Nanobody design against an NTF2 family protein: a step-by-step review

The target is a nuclear transport factor 2 family protein from Mesorhizobium, and the binder is a nanobody.

Target sequence: MDESCTWHTPGKSPIAGDYEGREATFGQFGRYGGETNGTFRADLLHVMASEDGRVVGVHRNTGERNGKRLDVLCCIVFDIKNGKVIDGREHFYDLYAWDAFWA
Starting binder sequence: DVQLVESGGGLVQAGGSLRLSCAASGFTSDDRFRYWGRQAPGKGREWVSGISYGGGYKAYASSVKGRFTISRDNAKNTLYLQMNNLKPEDTALYYCVKIEMEAGGGFISFRFKAYWGQGTQVTVSS

This is the structural model for those sequences.
């Protein structure tokens, strides 16, 4: 992850937002881990790239929180420069399930 | 190896204050994100507040925002939670947690390993 990377989590849940910089981005990832008591996983299923260098990762996001279970697919659109992620934008197959999990 | 020891709990009247501490040992450089959780009797674990290594990112559960303040002293490897204006519903076992990404969690996959303390009891009387 680049030092000035940015991260974008969609939706209307408390974790949604735009995170600027590596510390804020890792803070967002830490919140996924913390609020799920260490059960959150984002397992990579597919990687695709366009001719202009855009990378998309499809991940299966799972975890447990407040008696709820998460199991959704997410497309993350990455901008990569010099081997480092400089931007990531999450797009969930089922954003309603994502928002309900974090409510 | 990794040890997390909470202290500072006790019995306090509603409206009072307590400061919790979490001393950590058994690890050194990769202390990226730490948080406080709590568990009230008969309920599941609730995330309370988290902080990044540099302290530049802090987050709070809505139930405690404005009343609790998280901080850390990296030189002492210690995490703090200042709890003000305590309410009976804050009664719980409070524990600190360290979160690490596991080896398979590179930039495009994330897995976490959590280390828990034993907890310190906070009881708020009405």
């Amino acid at each position: 992850m680049d030092e000035s990377c940015t991260w974008h989590t969609p939706g209307k849940s408390p974790i949604a937002g735009d995170y600027e910089g590596r510390e804020a981005t890792f803070g967002q990832f830490g919140r996924y881990g913390g609020e799920t008591n260490g059960t959150f996983r984002a397992d990579l299923l597919h990687v695709m790239a366009s001719e202009d260098g855009r990378v998309v990762g499809v991940h299966r996001n799972t975890g447990e929180r407040n008696g709820k279970r998460l199991d959704v697919l997410c497309c993350i659109v990455f901008d990569i420069k010099n081997g480092k992620v400089i931007d990531g934008r999450e797009h969930f197959y089922d954003l309603y399930a994502w928002d309900a999990f974090w409510a | 190896d990794v040890q997390l020891v909470e202290s500072g709990g006790g019995l306090v009247q509603a409206g009072g204050s307590l400061r919790l501490s979490c001393a950590a040992s058994g690890f050194t450089s990769d202390d990226r994100f730490r948080y406080w959780g709590r568990q009230a009797p008969g309920k599941g674990r609730e995330w309370v507040s988290g902080i990044s290594y540099g302290g530049g990112y802090k987050a709070y559960a809505s139930s405690v925002k404005g009343r609790f303040t998280i901080s850390r002293d990296n030189a002492k490897n210690t995490l703090y939670l200042q709890m003000n204006n305590l309410k009976p519903e804050d009664t719980a076992l409070y524990y600190c947690v360290k979160i690490e990404m596991e080896a398979g969690g590179g930039f495009i996959s994330f897995r976490f390993k959590a280390y828990w303390g034993q907890g310190t009891q906070v009881t708020v009387s009405s």

Every structure and every effect on binding described here is inferred by computation; none has been measured.

1. The first change is F112S, in CDR3, the binder's third binding loop (numbering runs sequentially along each chain). It swaps a large aromatic side chain for a small polar one. The starting design has no reliably modelled placement on the target, so what Phe112 touches is unknown. By the score, the variant is level with the starting design, which stays the current lead. Ser112 has no dependable placement either, so the contacts cannot say why so drastic a swap costs nothing.

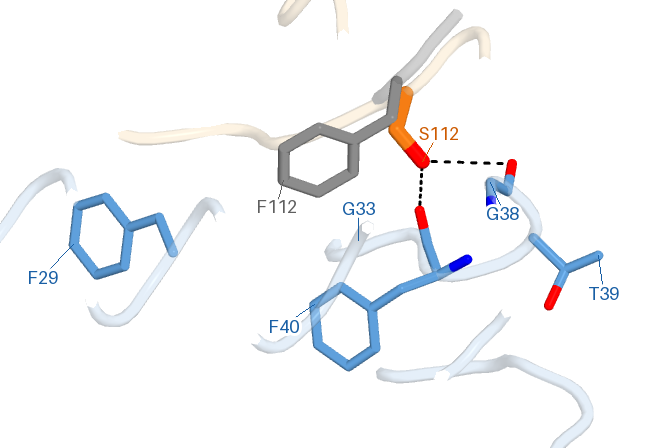
Close-up of F112S, with the old side chain in gray, the new one in orange and target residues Phe29, Gly33, Gly38, Thr39 and Phe40 in blue. Throughout, dashed lines are the polar contacts of just the one model drawn; the text counts only contacts that most of the models share.

2. Next comes R111K, one position earlier in CDR3, made on the starting design. Both side chains are long and positively charged, and the contacts of Arg111 are as uncertain as those of its neighbor. Predicted binding is essentially unchanged, and the current lead stays as it was. The modelled placement remains unreliable, but a swap that keeps the charge and much of the length is plausibly a mild one.

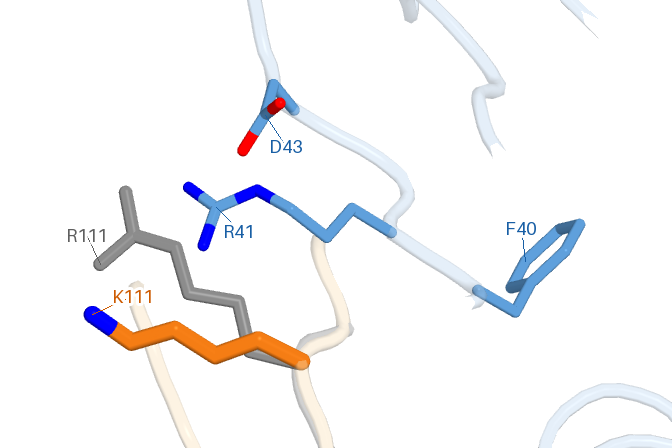
Close-up of R111K, with target residues Phe40, Arg41 and Asp43.

3. This step makes two changes to the starting design: F33S in CDR1 and F112V in CDR3. Each replaces a binder phenylalanine with something smaller, and neither phenylalanine has known contacts. The pair is inferior by the score and is not carried forward. No trustworthy placement emerges. Lost aromatic surface may be to blame, but the step cannot show which position matters.

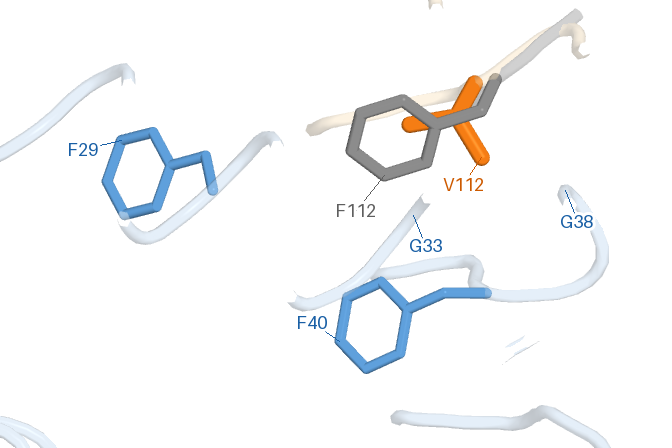
Close-up of F112V, with target residues Phe29, Gly33, Gly38 and Phe40.

4. Two CDR3 changes are made together on the starting design: I108V, which trims a hydrophobic side chain slightly, and F112M, which trades an aromatic ring for a flexible chain. The old contacts are again undefined. Affinity is expected to stay about where it was, so the current lead does not change. Both replacements remain hydrophobic, which may be why the pair is tolerated, though no dependable contacts exist to test the idea.

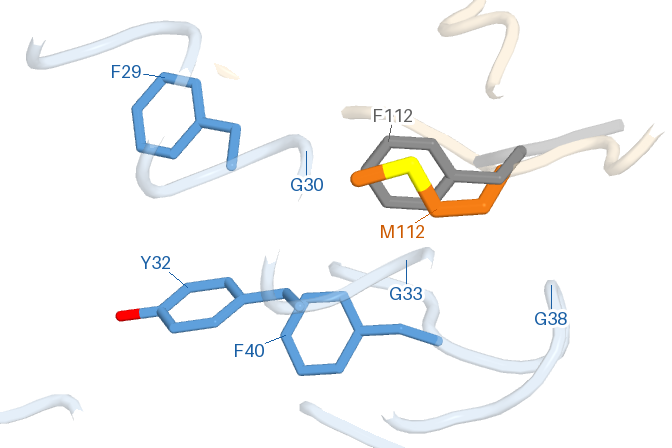
Close-up of F112M, with target residues Phe29, Gly30, Tyr32, Gly33, Gly38 and Phe40.

5. F112L is tried alone on the starting design, putting a branched hydrophobic side chain where the phenylalanine was. As before, the model offers no firm contacts for Phe112. This change is expected to reduce affinity, and it is dropped. Leu112 has no reliable placement, and the result is hard to square with the harmless serine at the same position. The contacts leave it unexplained.

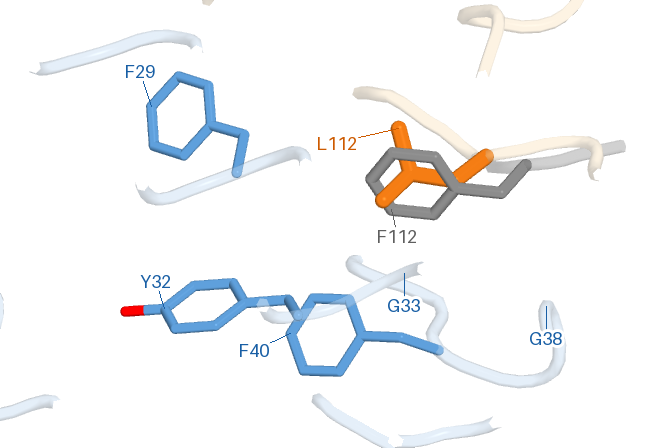
Close-up of F112L, with target residues Phe29, Tyr32, Gly33, Gly38 and Phe40.

6. G56A moves to CDR2 and adds a single methyl group to the starting design. What Gly56 touches is not known. The variant is superior by the score and becomes the current lead. It also comes with a confident placement, in which Ala56 lies against the target's Glu23 and its backbone hydrogen-bonds to that residue. Alanine makes a loop less flexible than glycine does, which may help, but without a reliable earlier placement the two cannot be compared contact by contact.

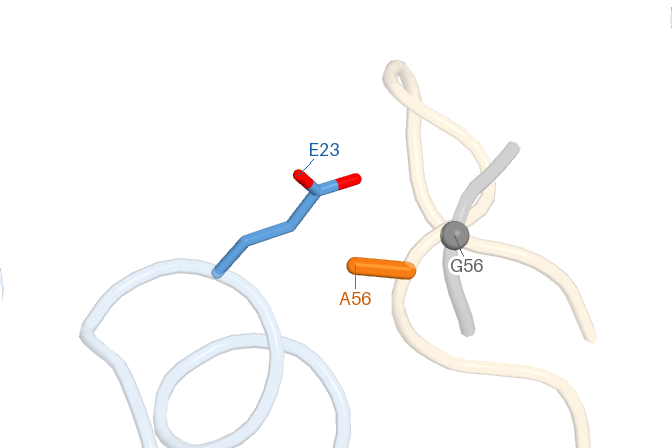
Close-up of G56A, with target residue Glu23.

7. Two changes are made to the new lead: S52H in CDR2 and F110A in CDR3. Ser52 hydrogen-bonds to the target's Glu23 and rests against it. Phe110 sits against the target's Phe29, Phe40 and Ala42, and pairs backbone to backbone with Ala42. Predicted binding is weaker, so the lead stands. The confident placement is gone, leaving no new contacts to read. Alanine offers far less hydrophobic surface than phenylalanine, a likely contributor, but the histidine could be at fault too.

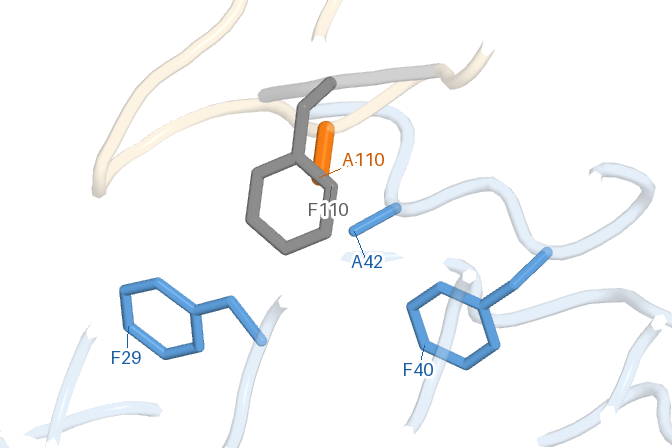
Close-up of F110A, with target residues Phe29, Phe40 and Ala42.

8. F110L revisits that CDR3 position alone, on the current lead, where Phe110 has the contacts just described. The score barely separates the two designs, and the lead is kept. Leu110 still reaches the target's Phe29, Phe40 and Ala42 and keeps the backbone pairing with Ala42, while the binder's Ile108 loses its contact with the target's Phe78. A large hydrophobic side chain seems to be enough here, aromatic or not.

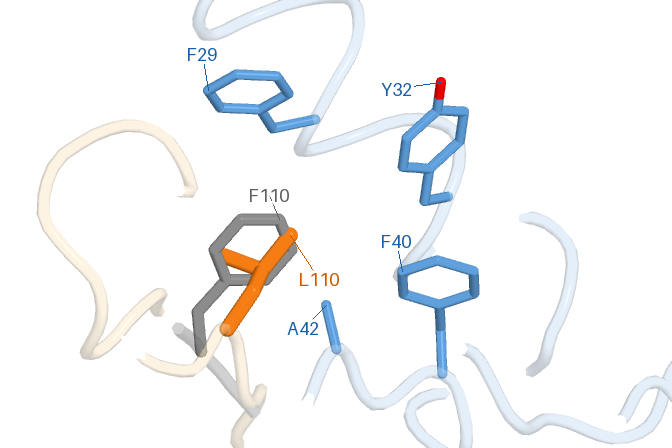
Close-up of F110L, with target residues Phe29, Tyr32, Phe40 and Ala42.

9. R111P puts a rigid proline into CDR3 of the current lead. Arg111 lies along the target's Arg41, with two positive charges close together. The variant is inferior by the score and is set aside. Its placement is no longer reliable. Removing the like charge brings no visible benefit, and proline's stiff ring may not suit this stretch of loop.

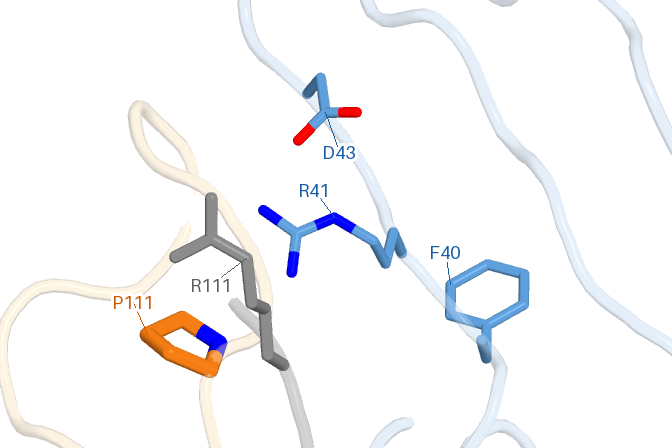
Close-up of R111P, with target residues Phe40, Arg41 and Asp43.

10. S109I exchanges a small polar side chain in CDR3 for a bulkier hydrophobic one, on the same lead. Ser109 makes only light contact with the target's Ala42, Asp43, Leu44 and His59. No real difference in affinity is expected, and the lead remains. Ile109 grazes only Ala42, while the binder's Phe110 picks up the target's Tyr32. With such slight contact before and after, a small effect is unsurprising.

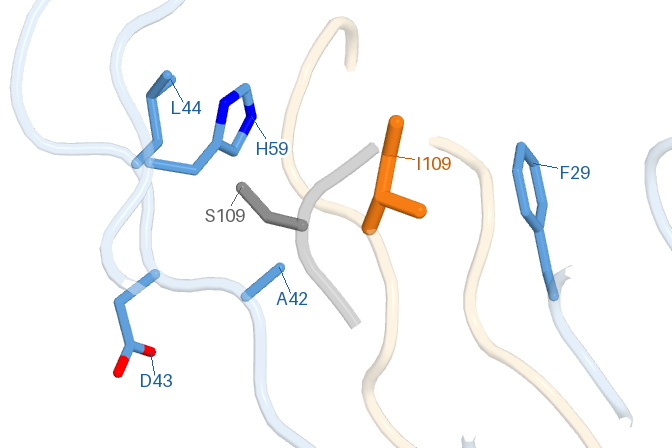
Close-up of S109I, with target residues Phe29, Ala42, Asp43, Leu44 and His59.

11. This step combines Y57R in CDR2 with G106L in CDR3, still on the G56A lead. Tyr57 covers the target's Tyr19, Ala24, Gly27, Gln28 and Arg31; Gly106 just meets the target's Leu44. Together the changes are expected to reduce affinity, and they are not kept. The confident placement disappears. Arginine gives up the aromatic ring and brings a positive charge toward the target's Arg31, which may hurt, but the part played by G106L is unresolved.

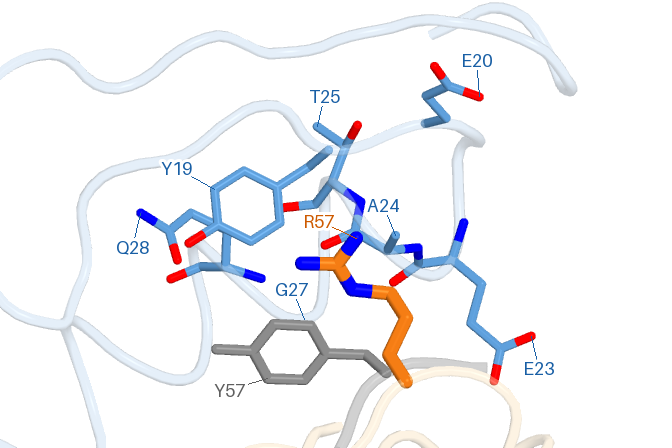
Close-up of Y57R, laid onto the earlier design's pose, with target residues Tyr19, Glu20, Glu23, Ala24, Thr25, Gly27 and Gln28.

12. I99L, at the start of CDR3, only moves a branch point along a hydrophobic side chain. In the current lead, Ile99 lies against the target's Gly33 and Gly34. Predicted binding is much stronger, and the variant becomes the current lead. Yet Leu99 keeps only Gly33, and the binder's Phe112 lets go of the target's Phe29. The contact list shrinks, so it does not explain the large gain; a better fit of leucine's shape is only a guess.

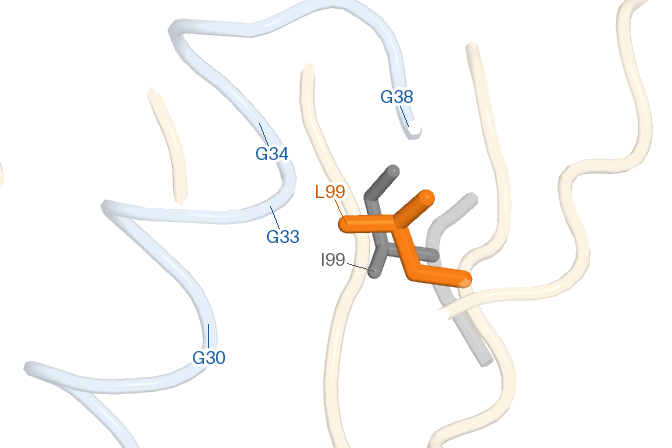
Close-up of I99L, with target residues Gly30, Gly33, Gly34 and Gly38.

13. F33Y adds a hydroxyl group to an aromatic ring in CDR1 of the new lead. Phe33 sits against the target's Phe26 and Gly30. The result is a tie by the score, and the lead is unchanged. Tyr33 keeps Gly30, exchanges Phe26 for Gly27 and Arg31, and the binder's Phe107 loses the target's Ile80. The retained ring probably accounts for the tolerance.

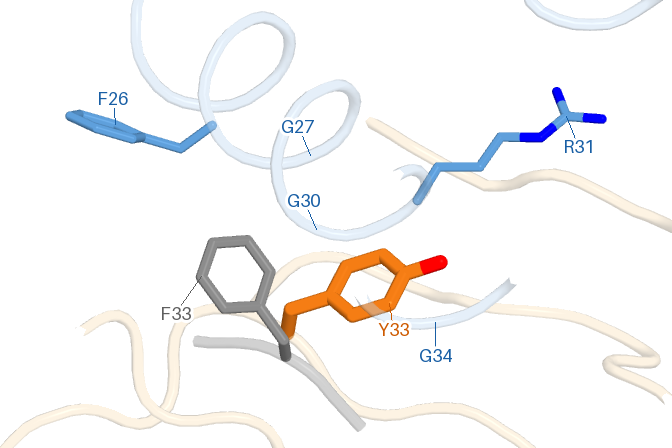
Close-up of F33Y, with target residues Phe26, Gly27, Gly30, Arg31 and Gly34.

14. R111I returns to the arginine that lies along the target's Arg41, replacing it in the current lead with an uncharged hydrophobic side chain. Predicted binding is far weaker, and the change is rejected. Ile111 still rests against Arg41, and the like-charge clash is gone; elsewhere, the binder's Tyr57 loses the target's Arg31. A greasy side chain may be poorly suited to such charged surroundings, but the contacts account for little of so large a drop.

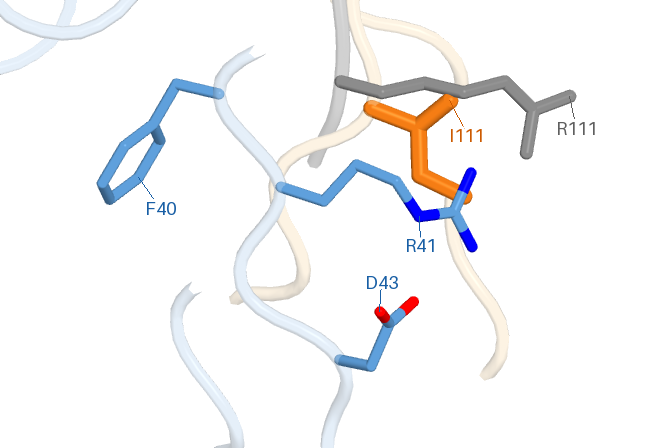
Close-up of R111I, with target residues Phe40, Arg41 and Asp43.

15. F33I in CDR1 and A59L in CDR2 are made together on the current lead. Phe33 touches the target's Phe26 and Gly30, and Ala59 touches the target's Arg31. The pair is much inferior by the score and goes no further. Ile33 keeps only Gly30, and Leu59 still meets Arg31. The binder's Ser109 gains Asp43, but Trp47 loses Arg31, Ala56 no longer rests against Glu23, and Tyr57 loses Gln28. The missing ring or the bulkier leucine could each be responsible.

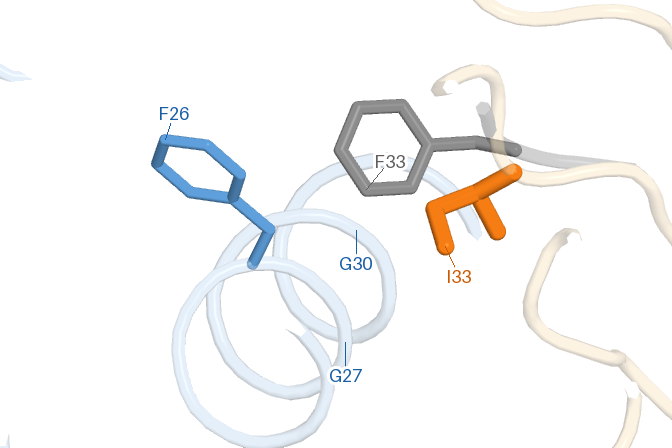
Close-up of F33I, with target residues Phe26, Gly27 and Gly30.

16. Y53F removes a hydroxyl group in CDR2 of the current lead. Tyr53 has only marginal contact with the target's Glu23. The change is expected to reduce affinity, and Tyr53 is retained. Phe53 has the same marginal contact, and the binder's Phe107 loses the target's Ile80, a loss that also accompanies the neutral F33Y. Losing a polar group near an acidic residue may matter, but the contacts do not establish it.

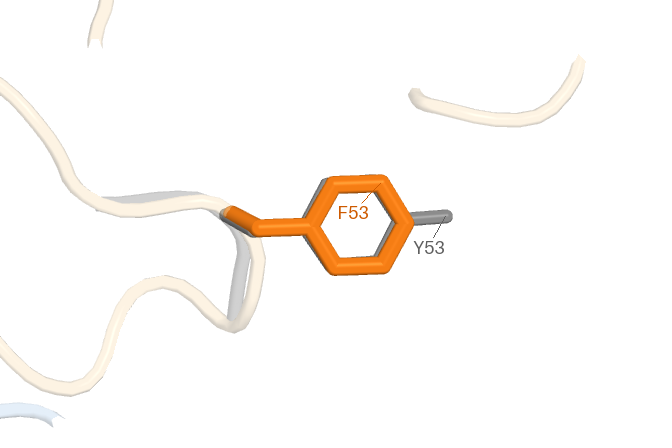
Close-up of Y53F, where no target residue is close enough to be drawn.

17. F33Y is tried again on the current lead, now with I108L in CDR3. Phe33 has its earlier contacts; Ile108 lies against the target's Met1 and Phe78, and its backbone hydrogen-bonds to His59. Predicted binding is stronger, and both changes enter the lead. Tyr33 again meets Gly27, Gly30 and Arg31. Leu108 keeps Phe78 and the His59 bond while trading Met1 for Trp7. The binder's Arg32 gains Phe26, and Phe107 loses Ile80. As F33Y alone is neutral on this lead, the gain points to I108L or to the pairing, perhaps through leucine's contact with the large aromatic Trp7.

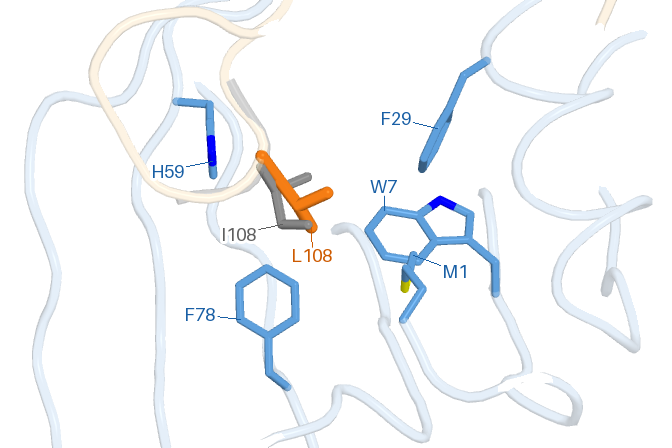
Close-up of I108L, with target residues Met1, Trp7, Phe29, His59 and Phe78.

The overall best is this last lead, which carries G56A, I99L, F33Y and I108L. It is far superior to the starting design by the score, and its modelled interface is confident.

Final binder sequence: DVQLVESGGGLVQAGGSLRLSCAASGFTSDDRYRYWGRQAPGKGREWVSGISYGGAYKAYASSVKGRFTISRDNAKNTLYLQMNNLKPEDTALYYCVKLEMEAGGGFLSFRFKAYWGQGTQVTVSS

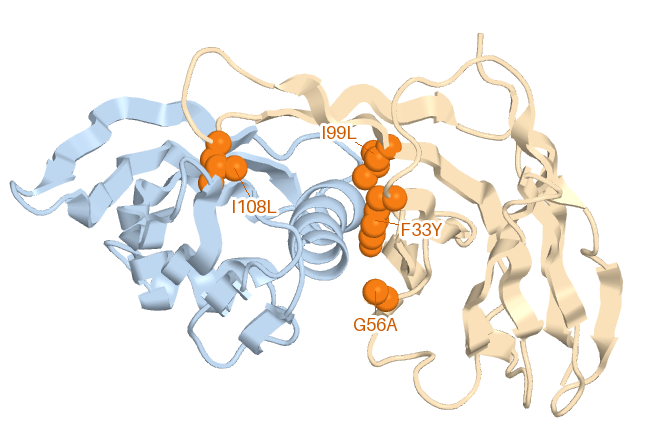
The whole final complex, with the target in pale blue, the binder in pale orange and the side chains that differ from the start as orange spheres.

What the predictions favor is a binder that lays hydrophobic and aromatic side chains over the target's Phe26 to Gly34 stretch and its Phe40 to Ala42 edge, while CDR2 holds Glu23. Near Glu23, small residues serve well: Ser52, Gly54, Gly55 and Ala56 all hydrogen-bond to it, the last three through their backbones. Tyr57 is worth keeping for its broad contact, and Tyr53 for its hydroxyl.

Position 33 favors an aromatic ring, with phenylalanine and tyrosine about equal; serine and isoleucine appear only in losing pairs, so the case against them is not isolated. Position 110 wants a large hydrophobic side chain, either phenylalanine or leucine. Leucine is preferred at 99, clearly but without a contact-based explanation, and probably at 108, facing Trp7 and Phe78. Position 109 tolerates both serine and isoleucine.

Position 111 is best left basic: proline and isoleucine both lose, even though arginine sits near the target's Arg41. Phe112 is a sensible default, since no replacement improves on it, but its trials predate any reliable placement and follow no simple trend. The things to avoid are a positive charge in place of Tyr57, a stripped-down side chain at 110, and the assumption that more contacts mean a better score.